# Side-chain swaps in a minibinder against Fur

The target is a bacterial ferric uptake regulator of the Fur family.

Target sequence: MRTQIVPRRSDNSIVTVSAVDWERLVLAACRAEHIRLTKPRRAIIAWIAGQQTLFSTEALATAVAALPEHVGRATAYRMVEQLRETGWLSPIRTERGSYAYARTLPGHHHHAICLRCGATLIIEGCAALETLYALLETHGFAVQSHFLELTGRCRRCRVADEGRASGA

Starting minibinder: GPRVEFDEERGVARFRLPESAMAALRQAFPNLAAFLERQVRRTGSREGVEIPLEILAAYTRVDFERLRRVLRQ

Every structure and every verdict on binding here is computed rather than measured.

## Design 1: P52A

P52, on the binder's third strand, rests against the target's A32. With alanine there, the modelled interaction gets weaker, and the starting design remains the incumbent, the best so far. The variant has no reliable pose, but proline's ring may supply both a snug fit and a rigid backbone just before helix 3.

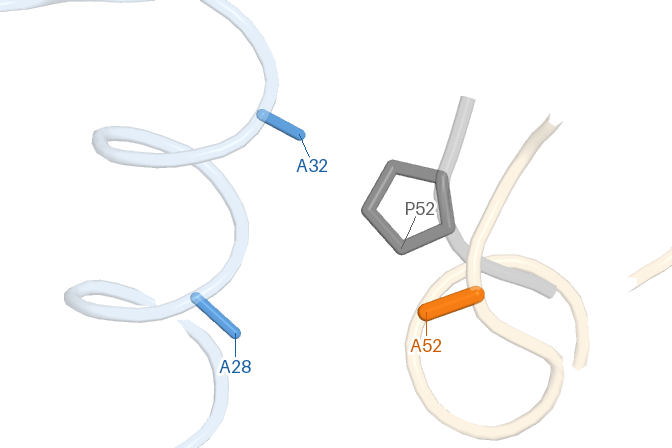
P52A near target A28 and A32, with the old side chain gray, the new one orange and target residues blue. Each close-up shows one of several predicted models, with close polar atoms joined by dashes; some don't hold up in repeat predictions, and the text doesn't count them.

## Design 2: F35E

In binder helix 2, F35 lies against target A32 and E33. Glutamate makes the modelled interaction much weaker. No convincing complex emerges, plausibly because the swap removes a broad nonpolar surface and puts a negative charge beside the target's acidic E33.

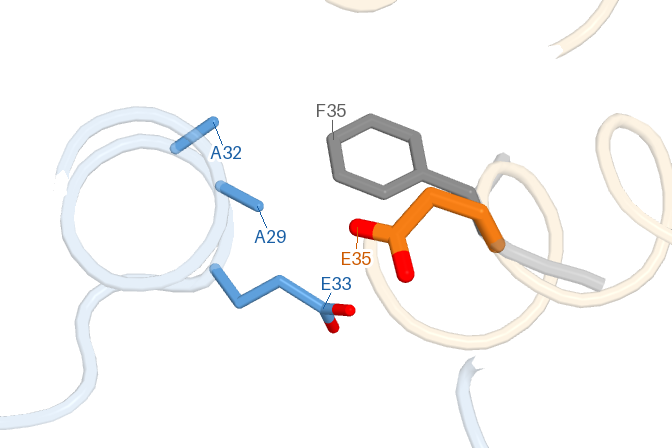
F35E laid onto the incumbent's pose, beside target A29, A32 and E33.

## Design 3: R38K

The binder's R38 leans on target E33 and forms a salt bridge with it. Lysine keeps the charge, yet the modelled interaction weakens and the placement becomes uncertain. Arginine's longer reach and forked, hydrogen-bonding tip may matter as well as its charge.

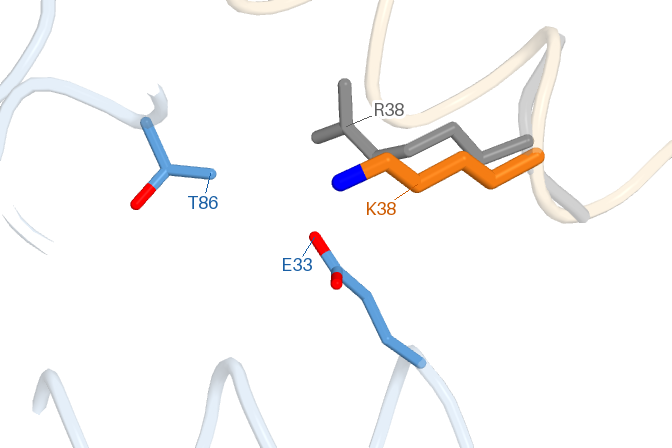
R38K with target E33 and T86.

## Design 4: F35Y

This swap adds a hydroxyl to the binder ring that covers target A32 and E33. The modelled interaction gets weaker, with no dependable pose to inspect. Taken with the larger loss from glutamate, this suggests that the spot prefers a nonpolar side chain.

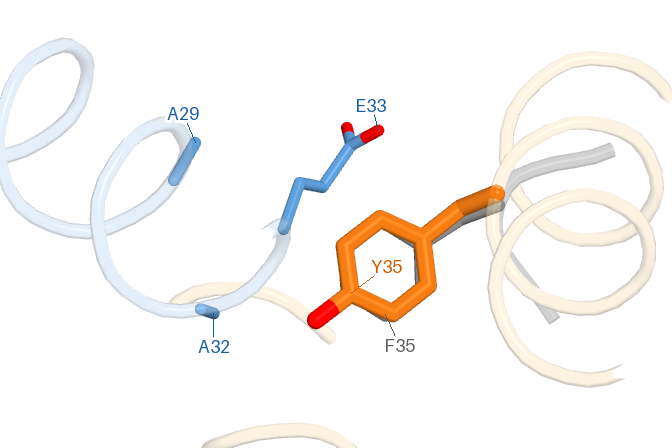
F35Y beside target A29, A32 and E33.

## Design 5: E54K, A57Y, A58V and R61M

Binder E54 touches target I5 and L25 and pairs with R24's positive charge. Binder A57 and A58 both graze target V6, while R61 meets target E124. Together, the swaps weaken the modelled interaction sharply, leaving no trustworthy pose. Lysine may repel target R24, and the larger side chains may crowd the interface, but their effects cannot be separated.

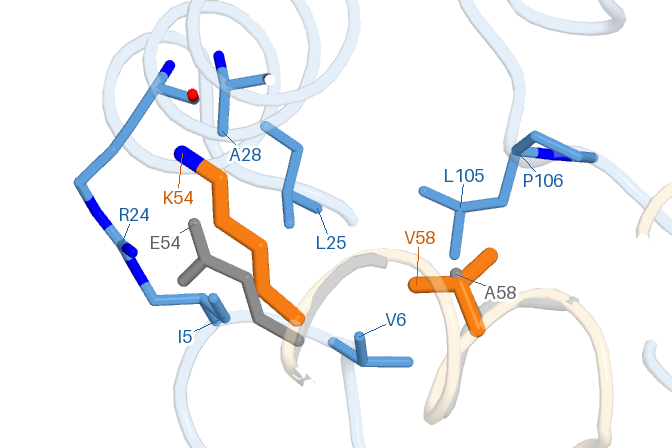
E54K and A58V laid onto the incumbent's pose, near target V6, R24, L25 and P106.

## Design 6: F64M

F64, in binder helix 4, sits against the target's M1. The modelled interaction gets stronger with methionine, and this design becomes the incumbent. The binder shifts, and its M64 finds no lasting partner, so direct contacts do not explain the gain.

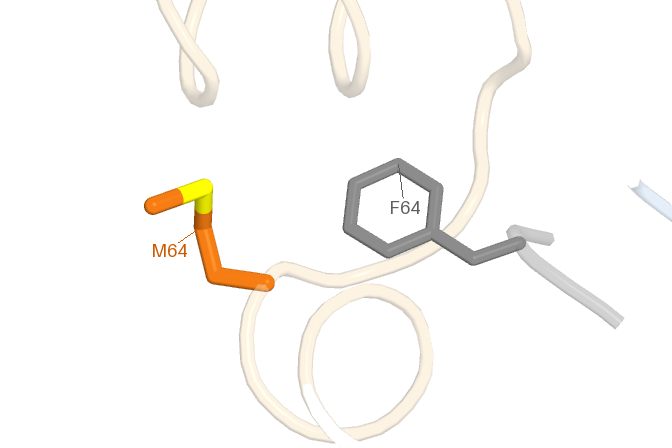
F64M, with the old binder laid onto the new pose and no target residue close enough to draw.

## Design 7: L56V

L56 belongs to binder helix 3 and makes no consistent contact with the target. Valine leaves the modelled interaction much weaker. The binder moves, separating its N31 from target P106, its F35 from target A32 and its Q39 from target E33. Leucine may brace the binder's own fold, a job less suited to the shorter, less helix-friendly valine.

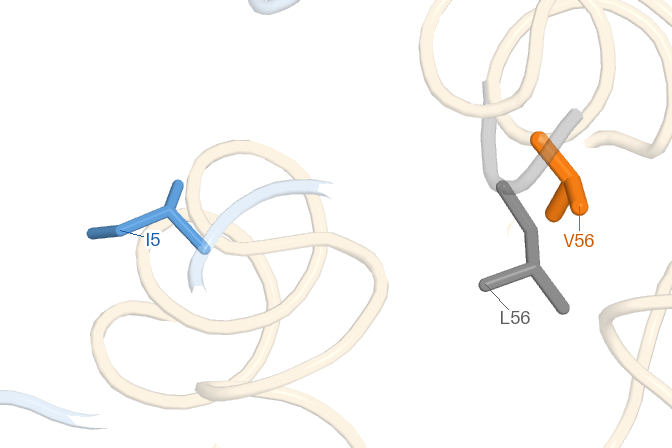
L56V with target I5.

## Design 8: R61S

From the loop after helix 3, binder R61 forms a salt bridge with target E124. Serine strengthens the modelled interaction and is carried forward.

S61 hydrogen bonds to the same glutamate in a shifted pose. Binder A58 settles against target P106, and binder N31 moves its hydrogen bond from the backbone of target G107 to that of P106. Meanwhile, binder E54 trades target R24 and L25 for A28. A small polar residue may let the binder sit better against the target's P106 loop.

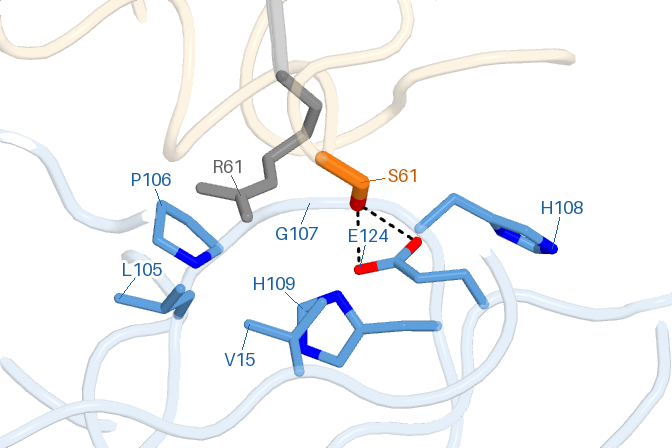
R61S among target P106, G107, H108, H109 and E124.

## Design 9: A28S, Q39R, S61N and V62I

Binder Q39 and S61 hydrogen bond to target E33 and E124, respectively, while binder A28 and V62 brush target H108 and P7. The modelled interaction comes out weaker, so the incumbent stays.

Binder R39 reaches target E33, H34 and the backbone of A32, but N61 only skims target E124. As the pose shifts, binder E54 regains target R24, while N31's hydrogen bond and A58's packing with target P106 disappear. Those losses may outweigh the gains, though no single swap can be blamed.

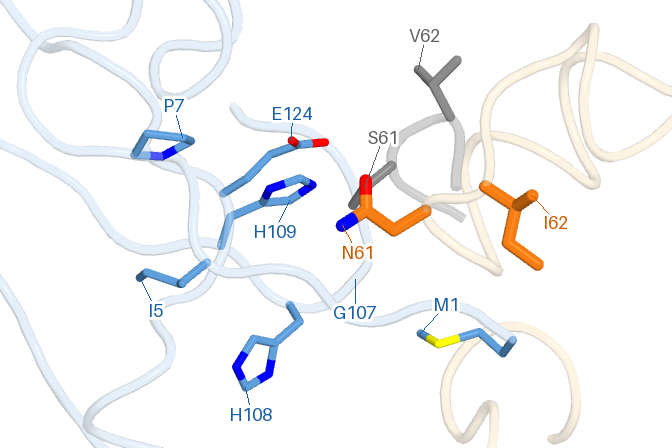
S61N and V62I near target P7, H108, H109 and E124.

## Design 10: Y59F

Y59, in binder helix 3, nestles against target W88 and P106. Removing its hydroxyl leaves the modelled interaction about the same, and tyrosine stays. F59 keeps P106 but loses W88, while binder E54 recovers its salt bridge to target R24. The hydroxyl appears dispensable.

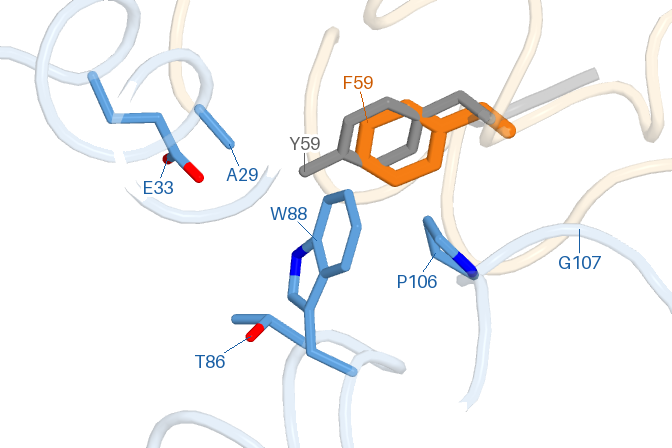
Y59F near target W88, P106 and G107.

## Design 11: A28V, I55L, V62G and R66K

Binder I55 rests on target A28 and A29. The others are peripheral: binder A28 and R66 graze target H108, and V62 grazes target P7. The modelled interaction gets stronger, and all four swaps enter the incumbent.

L55 keeps both alanines and extends to target L25 and W88. Binder E54 returns to target R24 and L25, although Y59 loses target W88. Binder V28 remains marginal, and G62 and K66 have no regular partners. Leucine's fit in this nonpolar patch is a plausible cause, but it is never tested alone.

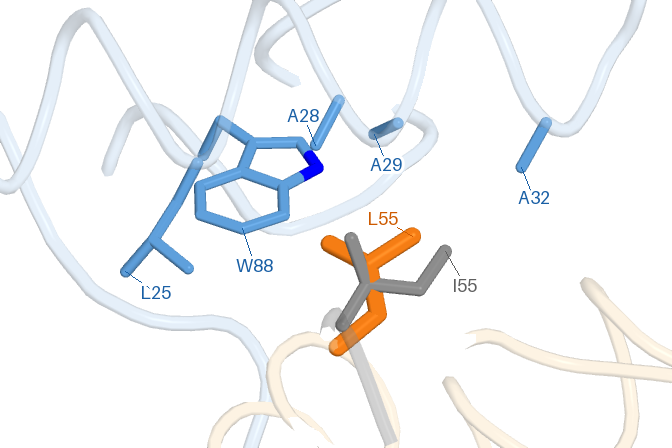
I55L among target L25, A28, A29, A32 and W88.

## Design 12: N31H, F35K, E54F and S61L

Binder N31 and S61 hydrogen bond to the target backbone at P106 and H108, F35 covers target A32 and E33, and E54 pairs with target R24. Replacing all four makes the modelled interaction far weaker. The pose is unresolved, but the chemistry looks mismatched: a charge replaces a packing ring, and greasy groups replace polar partners.

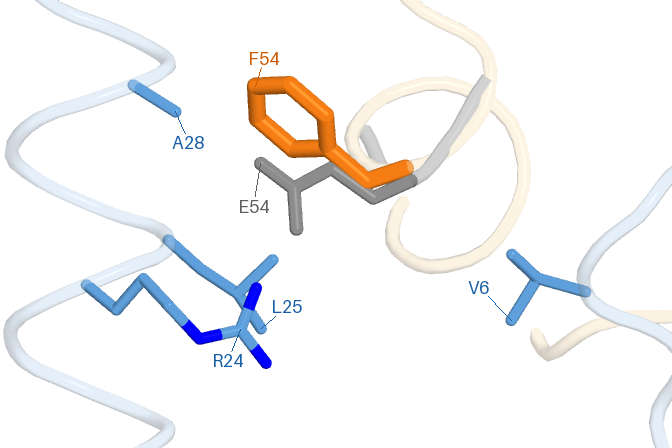
E54F laid onto the incumbent's pose, near target V6, R24, L25 and A28.

## Design 13: M64W

The binder's M64 has no persistent target contact. With tryptophan, the modelled interaction is essentially unchanged, so methionine remains. The new ring reaches target I5, but extra packing on this loop apparently adds little.

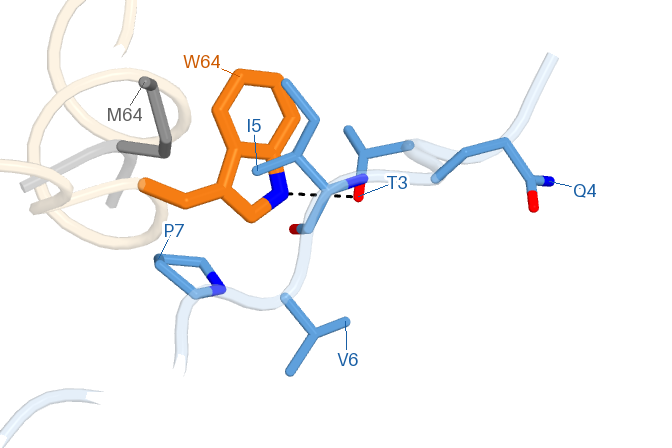
M64W alongside target residues T3 through P7.

## Design 14: A58W

Binder A58 tucks against target P106, and its backbone hydrogen bonds to that of target G107. Tryptophan greatly weakens the modelled interaction. In a shifted pose, W58 lies against target V6, V15 and L25, and binder N31 loses its hydrogen bond to P106. The ring probably cannot fit where alanine does, so it displaces the binder.

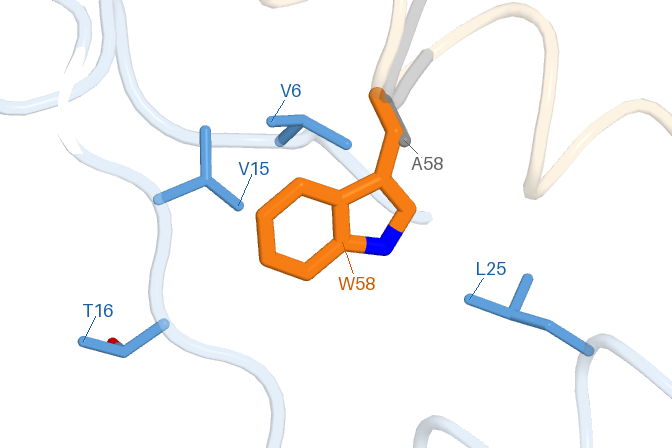
A58W near target V6, V15 and L25, with the old binder laid onto the new pose.

## Design 15: E19A, Q39R, T60G and M64Y

Binder Q39 hydrogen bonds to target E33, and T60 brushes target G107. Binder E19 and M64 have no stable contacts across the interface. The result is a much weaker modelled interaction.

None of the new residues holds the target steadily, and the shifted binder loses L55's contact with target W88 and A58's with target P106. Glycine may loosen helix 3, though the other swaps could contribute.

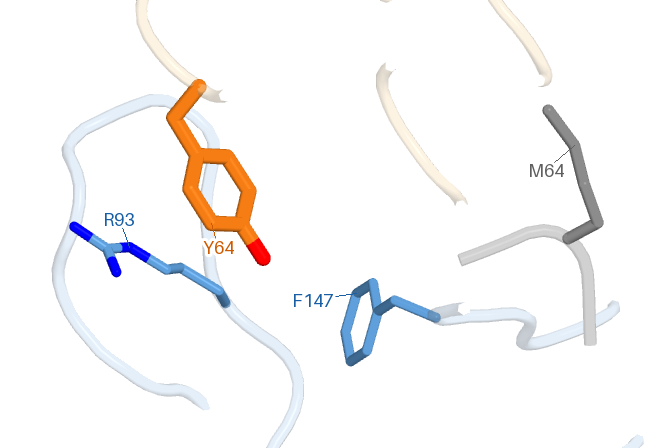
M64Y near target R93 and F147, with the old binder laid onto the new pose.

## Design 16: A57L

A57, in binder helix 3, touches target V6. The modelled interaction holds roughly level with leucine, and the incumbent keeps alanine. L57 only grazes target P7, suggesting that there is room here but little to grip.

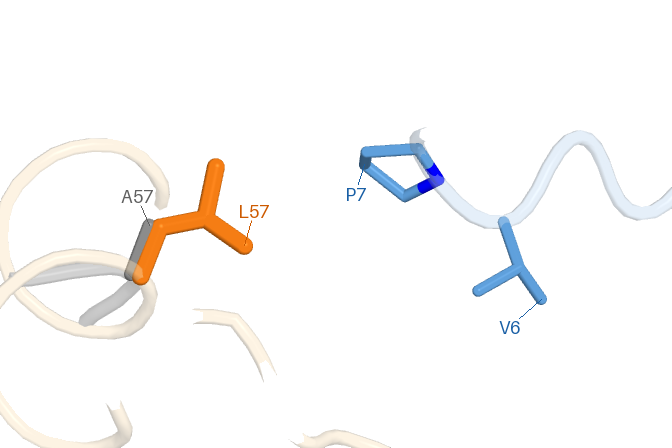
A57L beside target V6 and P7.

## Design 17: R42S

In binder helix 2, R42 lies against target H34 and hydrogen bonds to it. Serine makes little difference to the modelled interaction and is not adopted. S42 hardly reaches H34, so this contact seems to contribute little.

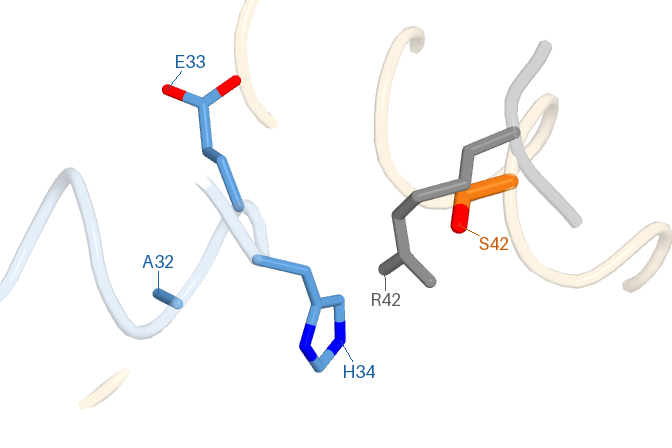
R42S with target A32, E33 and H34.

## Design 18: N31D, L53A, L55K and A57V

Binder N31 hydrogen bonds to target P106, L53 and A57 touch target I5 and V6, and L55 fills the patch around target L25 and W88. The modelled interaction becomes far weaker, and no clear pose emerges. Burying lysine is probably costly, and aspartate cannot donate asparagine's hydrogen bond, but neither effect is isolated.

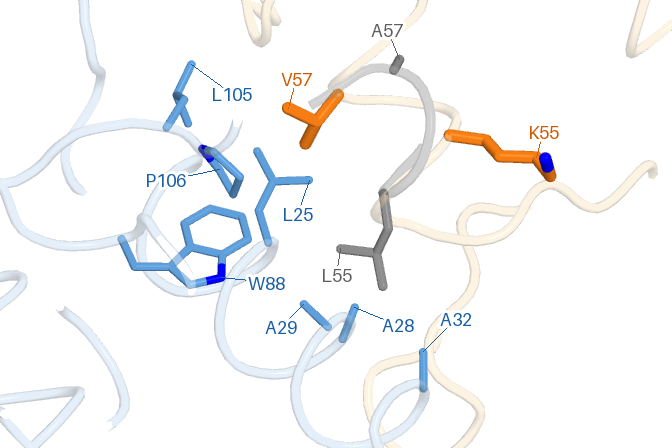
L55K and A57V with target L25, A28, A29, W88 and P106.

## What this target wants

The best is design 11, which carries A28V, I55L, R61S, V62G, F64M and R66K. Its modelled interaction is much stronger than the starting design's, and its interface is confidently predicted.

Final sequence: GPRVEFDEERGVARFRLPESAMAALRQVFPNLAAFLERQVRRTGSREGVEIPLELLAAYTSGDMEKLRRVLRQ

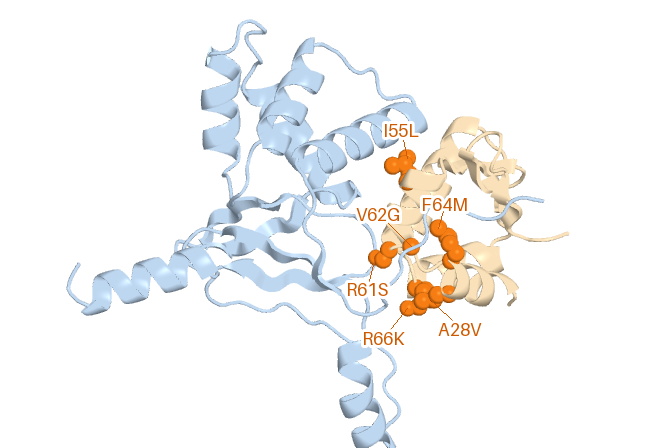
The final complex, with the target pale blue, the binder pale orange and side chains that differ from the start as orange spheres.

The predictions favor nonpolar packing along the target helix that bears L25, A28, A29 and A32. The binder supplies phenylalanine at 35, proline at 52 and leucine at 55, which also reaches target W88. Polar partners flank this patch: binder R38 and Q39 meet target E33, and binder E54 meets target R24. The evidence for positions 39, 54 and 55 comes only from combined swaps.

At the target's P106–H108 loop, the predictions favor small binder residues, alanine at 58 and serine at 61, with hydrogen bonds to the target backbone. Binder N31 adds another such bond, and either tyrosine or phenylalanine serves at 59. Leucine is preferred to valine at 56, despite making no steady target contact.

Binder positions 42, 57 and 64 tolerate some variety. The changes to avoid, according to the predictions, are polarity at 35, lysine at 38 and bulk at 58, and probably also a positive charge at 54 or 55 and glycine within helix 3.